# Editing an antibody against a DUF1320 family protein

The target is a DUF1320 family protein from Geoanaerobacter pelophilus.

Target sequence: MPYCTIDDIKSKRIPEQTLIQLTDDQGLGQIDTAVVDGIISDADELIDGYIRERYELPLANVPGMLKTLSVDISVYNLYGRRPEFETPKAVNDKHGVALKILMSIQKGEIKLGIAGAVSPASTSSPARAKASTPTRIFTDDNLNRY

Starting antibody Fv, with each chain numbered sequentially: VH: QVQLQQSDAELVKPGASVKISCKASGYRSTYYIIHWAKQKPEQGLEWIGYIFAYADITKYNEKFKGKATLTADKSSSTAYMQLNSLTSEDSAVYFCKRGRYYHWGQGTTLTVSS VL: DIQMTQSPASLSVSVGETVTITCRASENIYNKLAWYQQKQGKSPQLLVYAASKLMDGVPSRFSGSGSGTQYSLKINSLQSEDFGSYYCQHYTAIPDTFGGGTRLEIK

Predicted starting complex, target first:
Amino acid sequence: MPYCTIDDIKSKRIPEQTLIQLTDDQGLGQIDTAVVDGIISDADELIDGYIRERYELPLANVPGMLKTLSVDISVYNLYGRRPEFETPKAVNDKHGVALKILMSIQKGEIKLGIAGAVSPASTSSPARAKASTPTRIFTDDNLNRY
Amino acid sequence: QVQLQQSDAELVKPGASVKISCKASGYRSTYYIIHWAKQKPEQGLEWIGYIFAYADITKYNEKFKGKATLTADKSSSTAYMQLNSLTSEDSAVYFCKRGRYYHWGQGTTLTVSS
Amino acid sequence: DIQMTQSPASLSVSVGETVTITCRASENIYNKLAWYQQKQGKSPQLLVYAASKLMDGVPSRFSGSGSGTQYSLKINSLQSEDFGSYYCQHYTAIPDTFGGGTRLEIK
Repeated sequence: MPYCTIDDIKSKRIPEQTLIQLTDDQGLGQIDTAVVDGIISDADELIDGYIRERYELPLANVPGMLKTLSVDISVYNLYGRRPEFETPKAVNDKHGVALKILMSIQKGEIKLGIAGAVSPASTSSPARAKASTPTRIFTDDNLNRY
Repeated sequence: QVQLQQSDAELVKPGASVKISCKASGYRSTYYIIHWAKQKPEQGLEWIGYIFAYADITKYNEKFKGKATLTADKSSSTAYMQLNSLTSEDSAVYFCKRGRYYHWGQGTTLTVSS
Repeated sequence: DIQMTQSPASLSVSVGETVTITCRASENIYNKLAWYQQKQGKSPQLLVYAASKLMDGVPSRFSGSGSGTQYSLKINSLQSEDFGSYYCQHYTAIPDTFGGGTRLEIK
């Protein structure tokens, strides 16, 4: 199950006409859904690459944070298909924030709060207990400023 | 449009090492994960592992740990696979691919013979 | 690891016939399944992703179906260019494993 859908991208970030422009390699006047599906698959694989050391995949329940990250990364990659289009600053910024959040999850600084966590390096109970206290990503970190 | 260009076929002696390259073009991004697969004649495809250069993550199929080493050069968008201690069992076509299923390189034929 | 069992291993059929190739997964793969065609000496070419979605440019005589652990690729009214090898692949979990392949030969 993908972390986001084409409808999530359209409803949150990109007007339908823009999505046509970014995907319609054949000039059919419509969104190329195979292109969008491939972009979402790439975003989800990247997300999995960051989280699989901490969580057993596939996830039983996809938290809303991962949907948002999948959308932000997918939108960035959609614009990357057209070098003649300048990528909006907001899209670049959300992509950068998404990667910083994923790095923090990989490091254990942010928890997804879901079942199936894998503890690959927990060799000390006190350290593991301390690591389960979440590091706030939106209050104290330069990653949250734009 | 992603294109993956692999290095040329190799003919090597048993016991040697070889390094196969896979250069990505079409996208200007170092964020893609590059997978590698092996295909022997008359035998199917086997997944070797992947490299996620941006995050410094590699993963290997247990069968290929110690045989294959995956590296990347982010500045040139090039992934590498080194195969060590070659035997005739390593003679195969090796593919790189971007993503789980849809962008494959053209393949690199490796022949290990005495 | 998820095991993929593909059948048949080979078929000898005539142009115009309809064939079905099957893949069985050892556990649920949640429709994360791809079908490839491979011509001799070439890289695999994606036909179907997500179990049933055709790639652009793939003729409509190809169709994928299935769910859970049972999946099929159907080729209606075979053409001469359809002969070659076919593979399924799941992409549900690492390692991504492949079926053993089906060699489709002209009778």

All structures and outcomes here are computed predictions, and none has been measured in the lab.

## Around the acidic helix

What does H:I33->H/H:A55->Q/H:I57->T/H:G99->Y do? (H: and L: mark the antibody's heavy and light chains, and target residues have no prefix.) H:I33 packs on E45 and H:A55 on Y50, while H:I57 grazes G49 and Q106, and H:G99 grazes D42 and E45. The mutant scores far below the starting design, with no reliable placement on the target. A tyrosine in place of glycine may crowd the helix, but any of the four edits could be responsible.

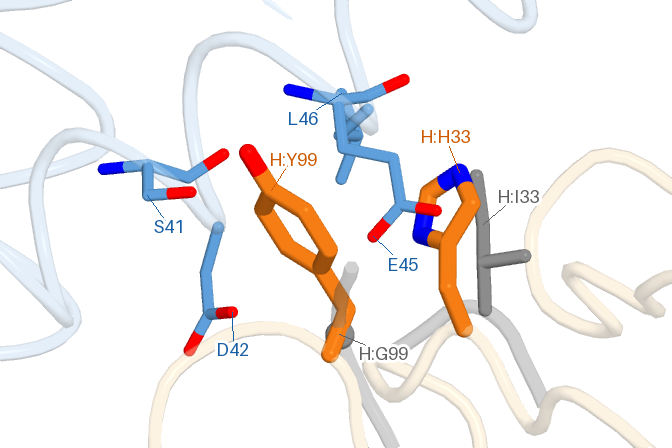
H:I33->H and H:G99->Y near S41, D42, E45 and L46, with old side chains gray, new ones orange and target residues blue, as in every close-up. Here and below, any dashes link polar atoms that lie close in one sampled model; the text follows the consensus of the predictions, so the two can differ.

How does L:Y91->L fare, given that this CDR-L3 tyrosine has no steady contact with the target? Predicted affinity is lower. The leucine makes no steady contact either, and L:I94 now packs on R52. The contacts do not explain the loss.

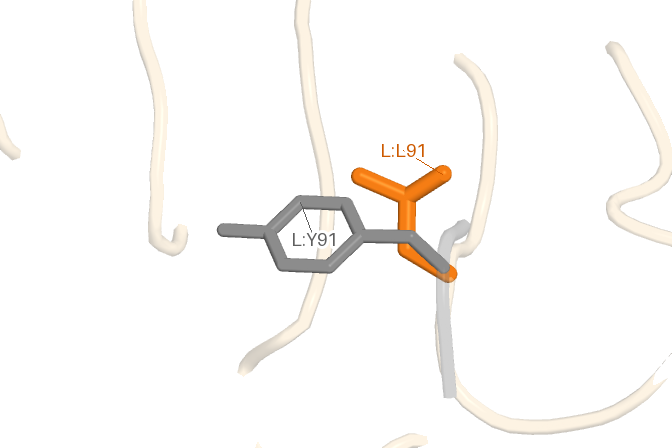
L:Y91->L, with no target residue close enough to draw.

What about L:Y49->E? This framework tyrosine lies against A34 and D37 and hydrogen-bonds to D37. The calculation strongly disfavors the mutant and cannot settle on a binding pose. Glutamate gives up the ring and would put a negative charge beside an aspartate, both plausible costs.

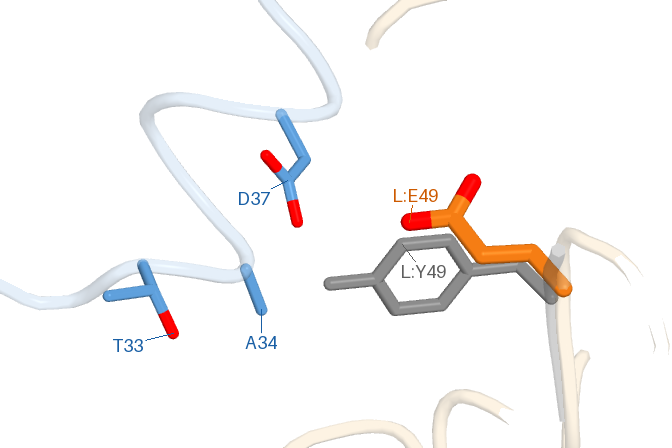
L:Y49->E, overlaid beside T33, A34 and D37.

What happens with H:Y101->L, where the CDR-H3 tyrosine packs on S41? It underperforms by a wide margin in silico. Leucine only brushes S41, and the salt bridge between H:K59 and E53 disappears. The longer, flat ring probably helps seat the loop against the helix.

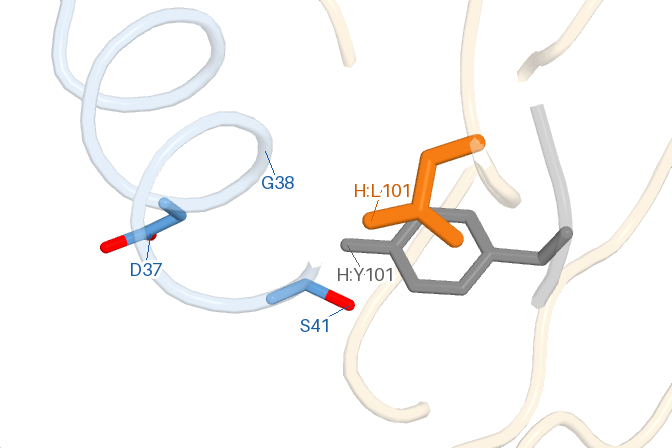
H:Y101->L beside D37, G38 and S41.

## CDR-H1, CDR-H2 and the light-chain flank

How does the design respond to H:Y27->T/H:Y50->P/H:Y54->W/L:K53->L? H:Y27 packs on R81, H:Y50 hydrogen-bonds to R52, H:Y54 rests on L99, and L:K53 forms a salt bridge with D37. Predicted affinity is much lower, and no dependable pose emerges. Proline and leucine cannot make those two polar contacts, and proline may also distort its strand, though the effects cannot be separated.

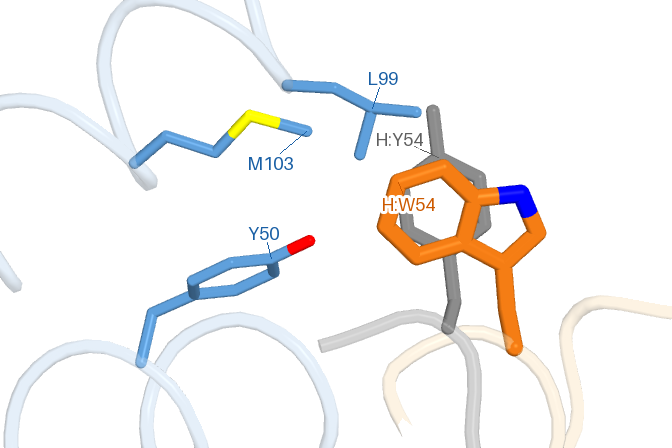
H:Y54->W, overlaid near Y50, L99 and M103.

What does H:Y54->E do alone, replacing the ring that rests on L99? It scores above the starting design and becomes the best design so far. The glutamate has no steady target contact, so no new bond accounts for the gain. A bulky ring may fit poorly here, while a charged side chain can face the solvent.

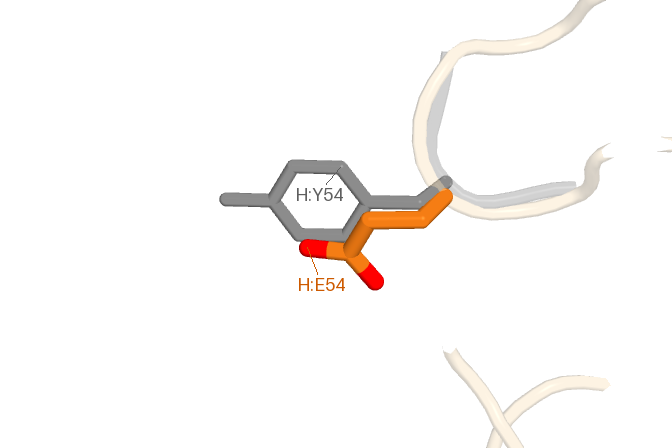
H:Y54->E, with no target residue within drawing distance.

With H:E54 in place, what comes of H:Y27->N/H:Y50->W/L:A93->M/L:P95->W? H:Y27 now packs on G80 and R81, H:Y50 just grazes G49 and R52, and neither light-chain residue holds a steady contact. This mutant is heavily disfavored by the calculation.

The pose shifts, H:N27 keeps only G80, and the other new residues make no lasting contact. H:Y32 gains packing on N77, and H:R100 trades its salt bridge with E45 for one with D48. Meanwhile H:R98 loses its bridge to D42, and H:K59 approaches the like-charged R52. Those last two changes may contribute, but neither can be traced to one edit.

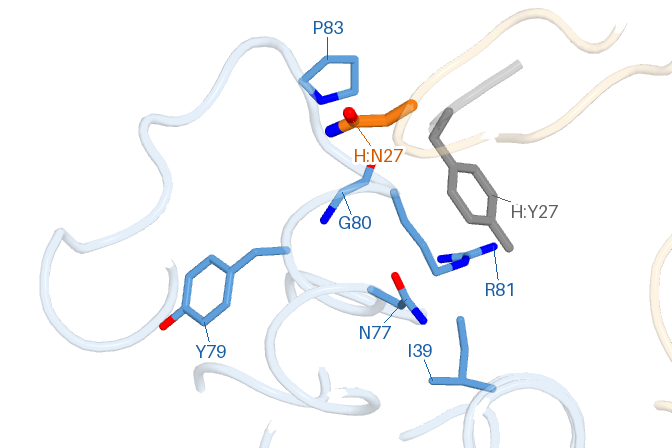
H:Y27->N near N77, Y79, G80 and R81.

Where does L:Y30->R lead? The tyrosine, in CDR-L1, packs on P58 in a target loop. The mutant scores below the best design so far. Arginine scarcely reaches the proline, but whether the cost comes from lost packing or from the long, charged side chain is unclear.

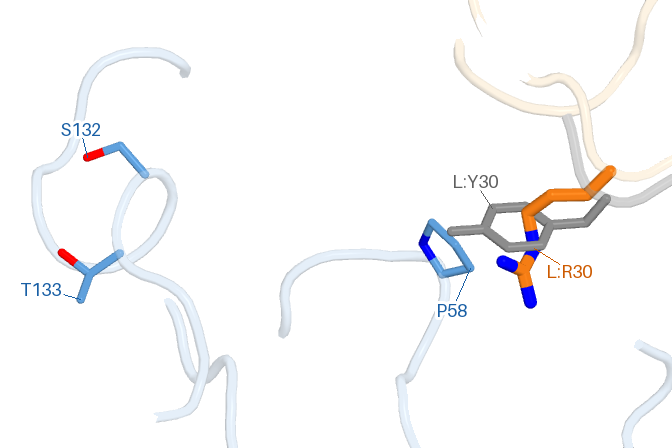
L:Y30->R near P58, S132 and T133.

And L:Y49->G, which removes the side chain that covers A34 and hydrogen-bonds to D37? Predicted affinity is far lower, and the model finds no convincing pose. Glycine adds no charge, so repulsion need not be the whole story for the earlier glutamate. Both results suggest that the tyrosine itself matters.

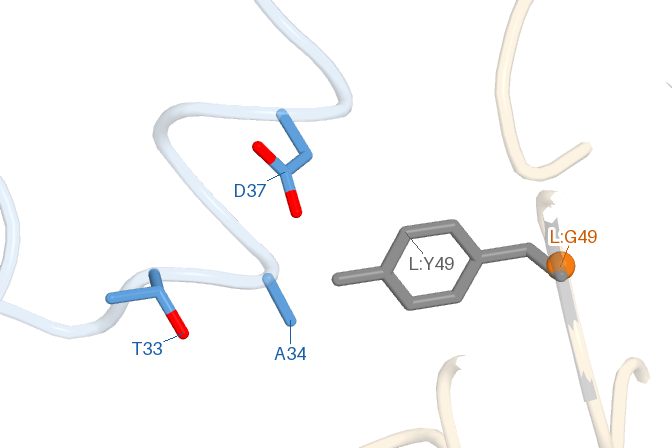
L:Y49->G, overlaid beside T33, A34 and D37.

What is the effect of H:Y31->F, which takes the hydroxyl off a ring packed against Y76? The mutant outperforms the best design so far in silico and replaces it. The phenylalanine makes no steady contact, and the pose shifts: H:Y50 regains its hydrogen bond to R52, while H:R100 loses its salt bridge with E45. The benefit may come from this reseating of the antibody.

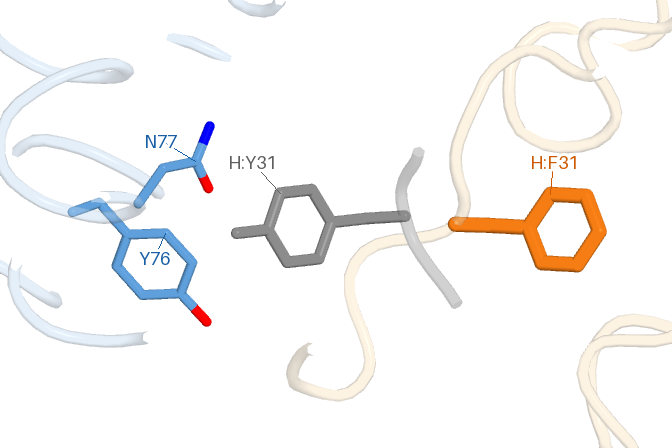
H:Y31->F beside Y76 and N77.

## Heavy and light loops across the helical face

Building on H:E54 and H:F31, how does H:R28->F/H:A55->P/H:R98->K/H:Y101->R perform? H:R28 packs on Y76 and G80 and hydrogen-bonds to T87 and the Y76 backbone. H:A55 touches Y50, and its backbone hydrogen-bonds to Q106. H:R98 pairs with D42, and H:Y101 packs on S41.

The calculation strongly disfavors the set, leaving its pose uncertain. Phenylalanine cannot supply arginine's hydrogen bonds, proline has no backbone NH, and H:Y101 has already proved sensitive. With so many candidates, this says little about lysine at H:98.

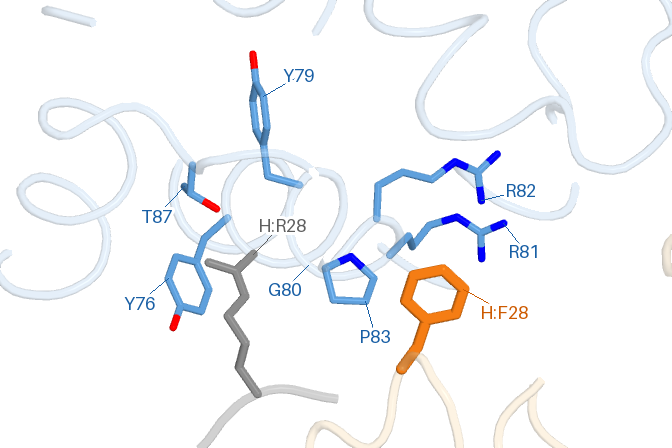
H:R28->F, overlaid near Y76, G80, R81 and T87.

What happens with H:F31->N/H:A53->L/L:K32->Y/L:D96->R? L:K32 lightly touches M1, and the other three have no steady target contact. The mutant scores far below the best design so far and has no trustworthy pose. The old contacts offer no explanation, although residues that miss the target can still shape the loops or the pairing of the chains.

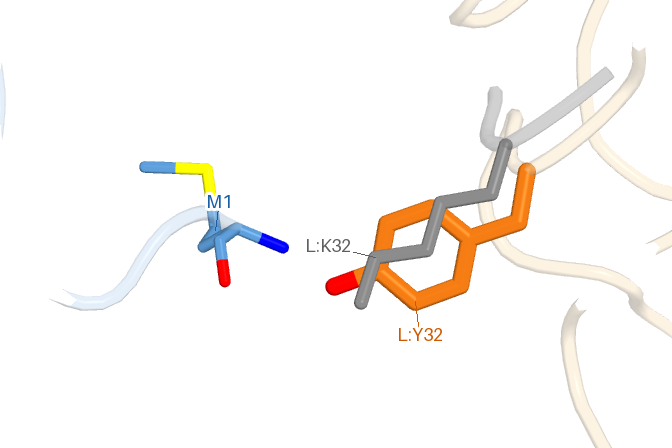
L:K32->Y, overlaid beside M1.

How about H:F52->L/L:K32->Y/L:Y91->V/L:I94->L? H:F52 packs on L46, G49 and Y50, L:K32 brushes M1, L:Y91 has no steady contact, and L:I94 packs on R52. Predicted affinity is higher, and all four edits join the best design so far.

Both leucines keep their predecessors' contacts, L:V91 stays clear of the target, and L:Y32 hydrogen-bonds to the M1 backbone. Elsewhere, H:K59 packs on R52. H:R100 gains a backbone hydrogen bond to E45 and a salt bridge with D48, and no longer sits close to the like-charged R52. Better charge pairing is a plausible reason, but no single edit can take the credit. L:Y32 was also in the previous mutant, and leucine at L:91 was disfavored alone, so context may matter.

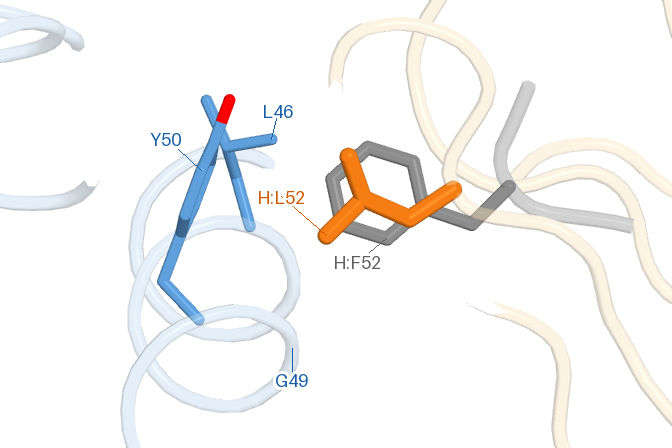
H:F52->L against L46, G49 and Y50.

From there, what does H:I33->Y/H:E54->Y/H:R98->Y/L:T92->V do? H:I33 packs on E45, H:E54 skims Y50 and L99, H:R98 forms its salt bridge with D42, and L:T92 rests on P58. It underperforms badly in silico, with no settled pose. The set removes a charge partner for D42, adds bulk near E45 and reverses the favored edit at H:54, any of which could contribute.

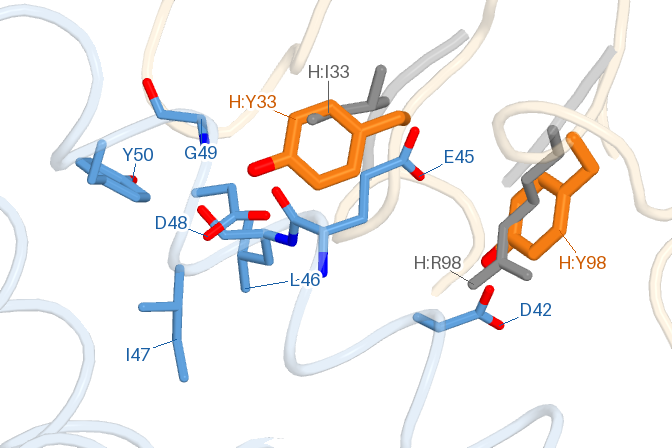
H:I33->Y and H:R98->Y, overlaid near D42, E45, L46 and D48.

## The light-chain rim near P2 and P58

What follows from L:A50->R, at a CDR-L2 position with no steady target contact? Predicted affinity is essentially unchanged, and the edit is not kept. The arginine packs on P2 and forms a salt bridge with D37. That aspartate already has L:Y49 and L:K53 as partners, so another may barely repay the cost of shedding water and fixing a flexible side chain.

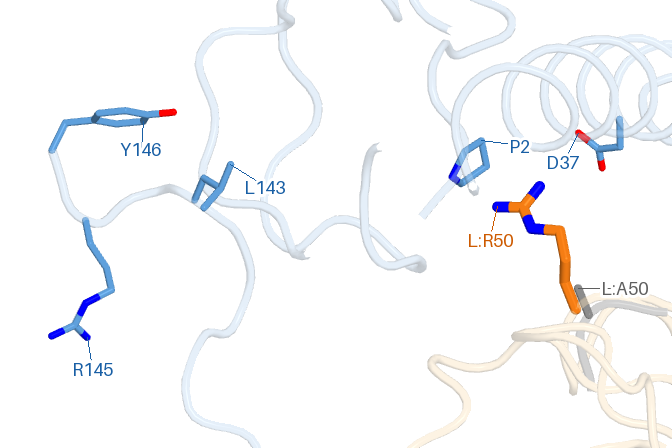
L:A50->R near P2, D37, R145 and Y146.

What does L:T92->A do to a design in which the threonine packs on P58? It scores level with the best design so far, which stays as it is. The pose shifts and alanine only grazes P58, suggesting that this packing contributes little.

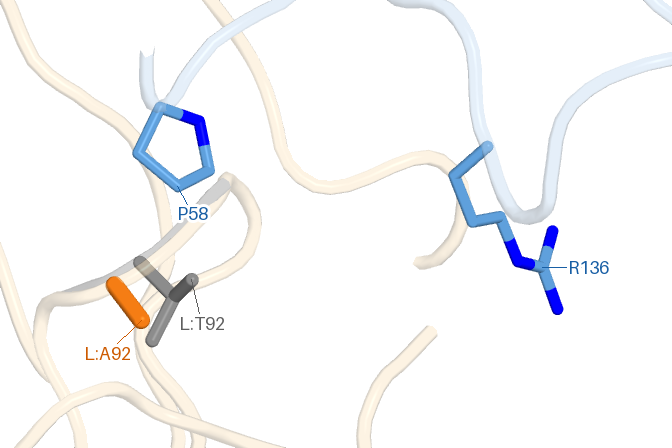
L:T92->A near P58 and R136.

And how does L:Y30->N fare, replacing the ring on the same proline? The calculation shows no real preference, so the tyrosine stays. Asparagine hardly touches P58, and H:H35 gains packing on E45. Since arginine and asparagine both loosen the P58 contact, the earlier penalty may reflect arginine's length or charge, although the two were tried on different backgrounds.

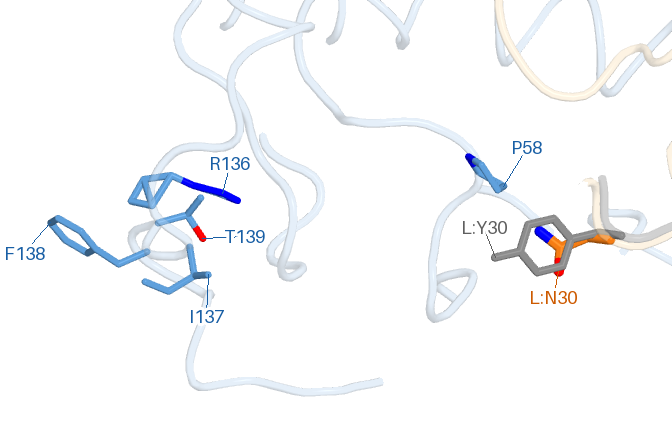
L:Y30->N near P58, R136 and F138.

## The whole interface

The best design overall carries H:Y31->F/H:F52->L/H:Y54->E/L:K32->Y/L:Y91->V/L:I94->L. It scores far above the starting design, and its interface is predicted with confidence.

Final sequence: VH: QVQLQQSDAELVKPGASVKISCKASGYRSTFYIIHWAKQKPEQGLEWIGYILAEADITKYNEKFKGKATLTADKSSSTAYMQLNSLTSEDSAVYFCKRGRYYHWGQGTTLTVSS VL: DIQMTQSPASLSVSVGETVTITCRASENIYNYLAWYQQKQGKSPQLLVYAASKLMDGVPSRFSGSGSGTQYSLKINSLQSEDFGSYYCQHVTALPDTFGGGTRLEIK

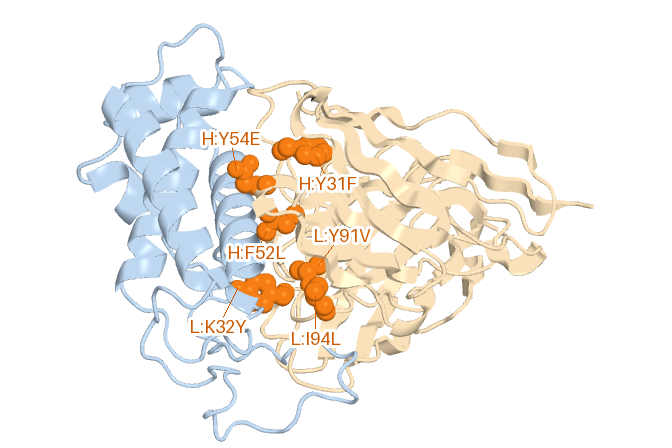
The final complex, with the target pale blue, the antibody pale orange and side chains that differ from the start as orange spheres.

The predictions favor a binder that meets the acidic helix with positive charges and hydrogen-bond donors: L:K53 at D37, H:R98 at D42, H:H35 at E45 and H:R100 at D48. The clearest single-edit evidence supports two tyrosines, L:Y49 over A34 and D37, and H:Y101, which packs on S41 in earlier poses, though not steadily in the final one.

Around this core, the modelled interface uses medium-sized hydrophobic side chains, with H:I33 on E45, H:L52 on L46, G49 and Y50, and L:L94 on R52. Polar groups secure the edges: H:R28 at Y76 and T87, H:Y32 at N77, H:Y50 at R52, H:K59 at E53 and L:Y32 at M1. These roles rest on modelled contacts and combined edits, so they are less certain. Glutamate at H:54 and phenylalanine at H:31 are each favored over tyrosine without needing a steady contact.

The calculations argue against replacing L:Y49 or H:Y101, against arginine at L:30, and against leucine alone at L:91. Most sets that change several contact residues at once also fare poorly. Packing on P58 appears negotiable, and an extra salt bridge to D37 brings no predicted gain.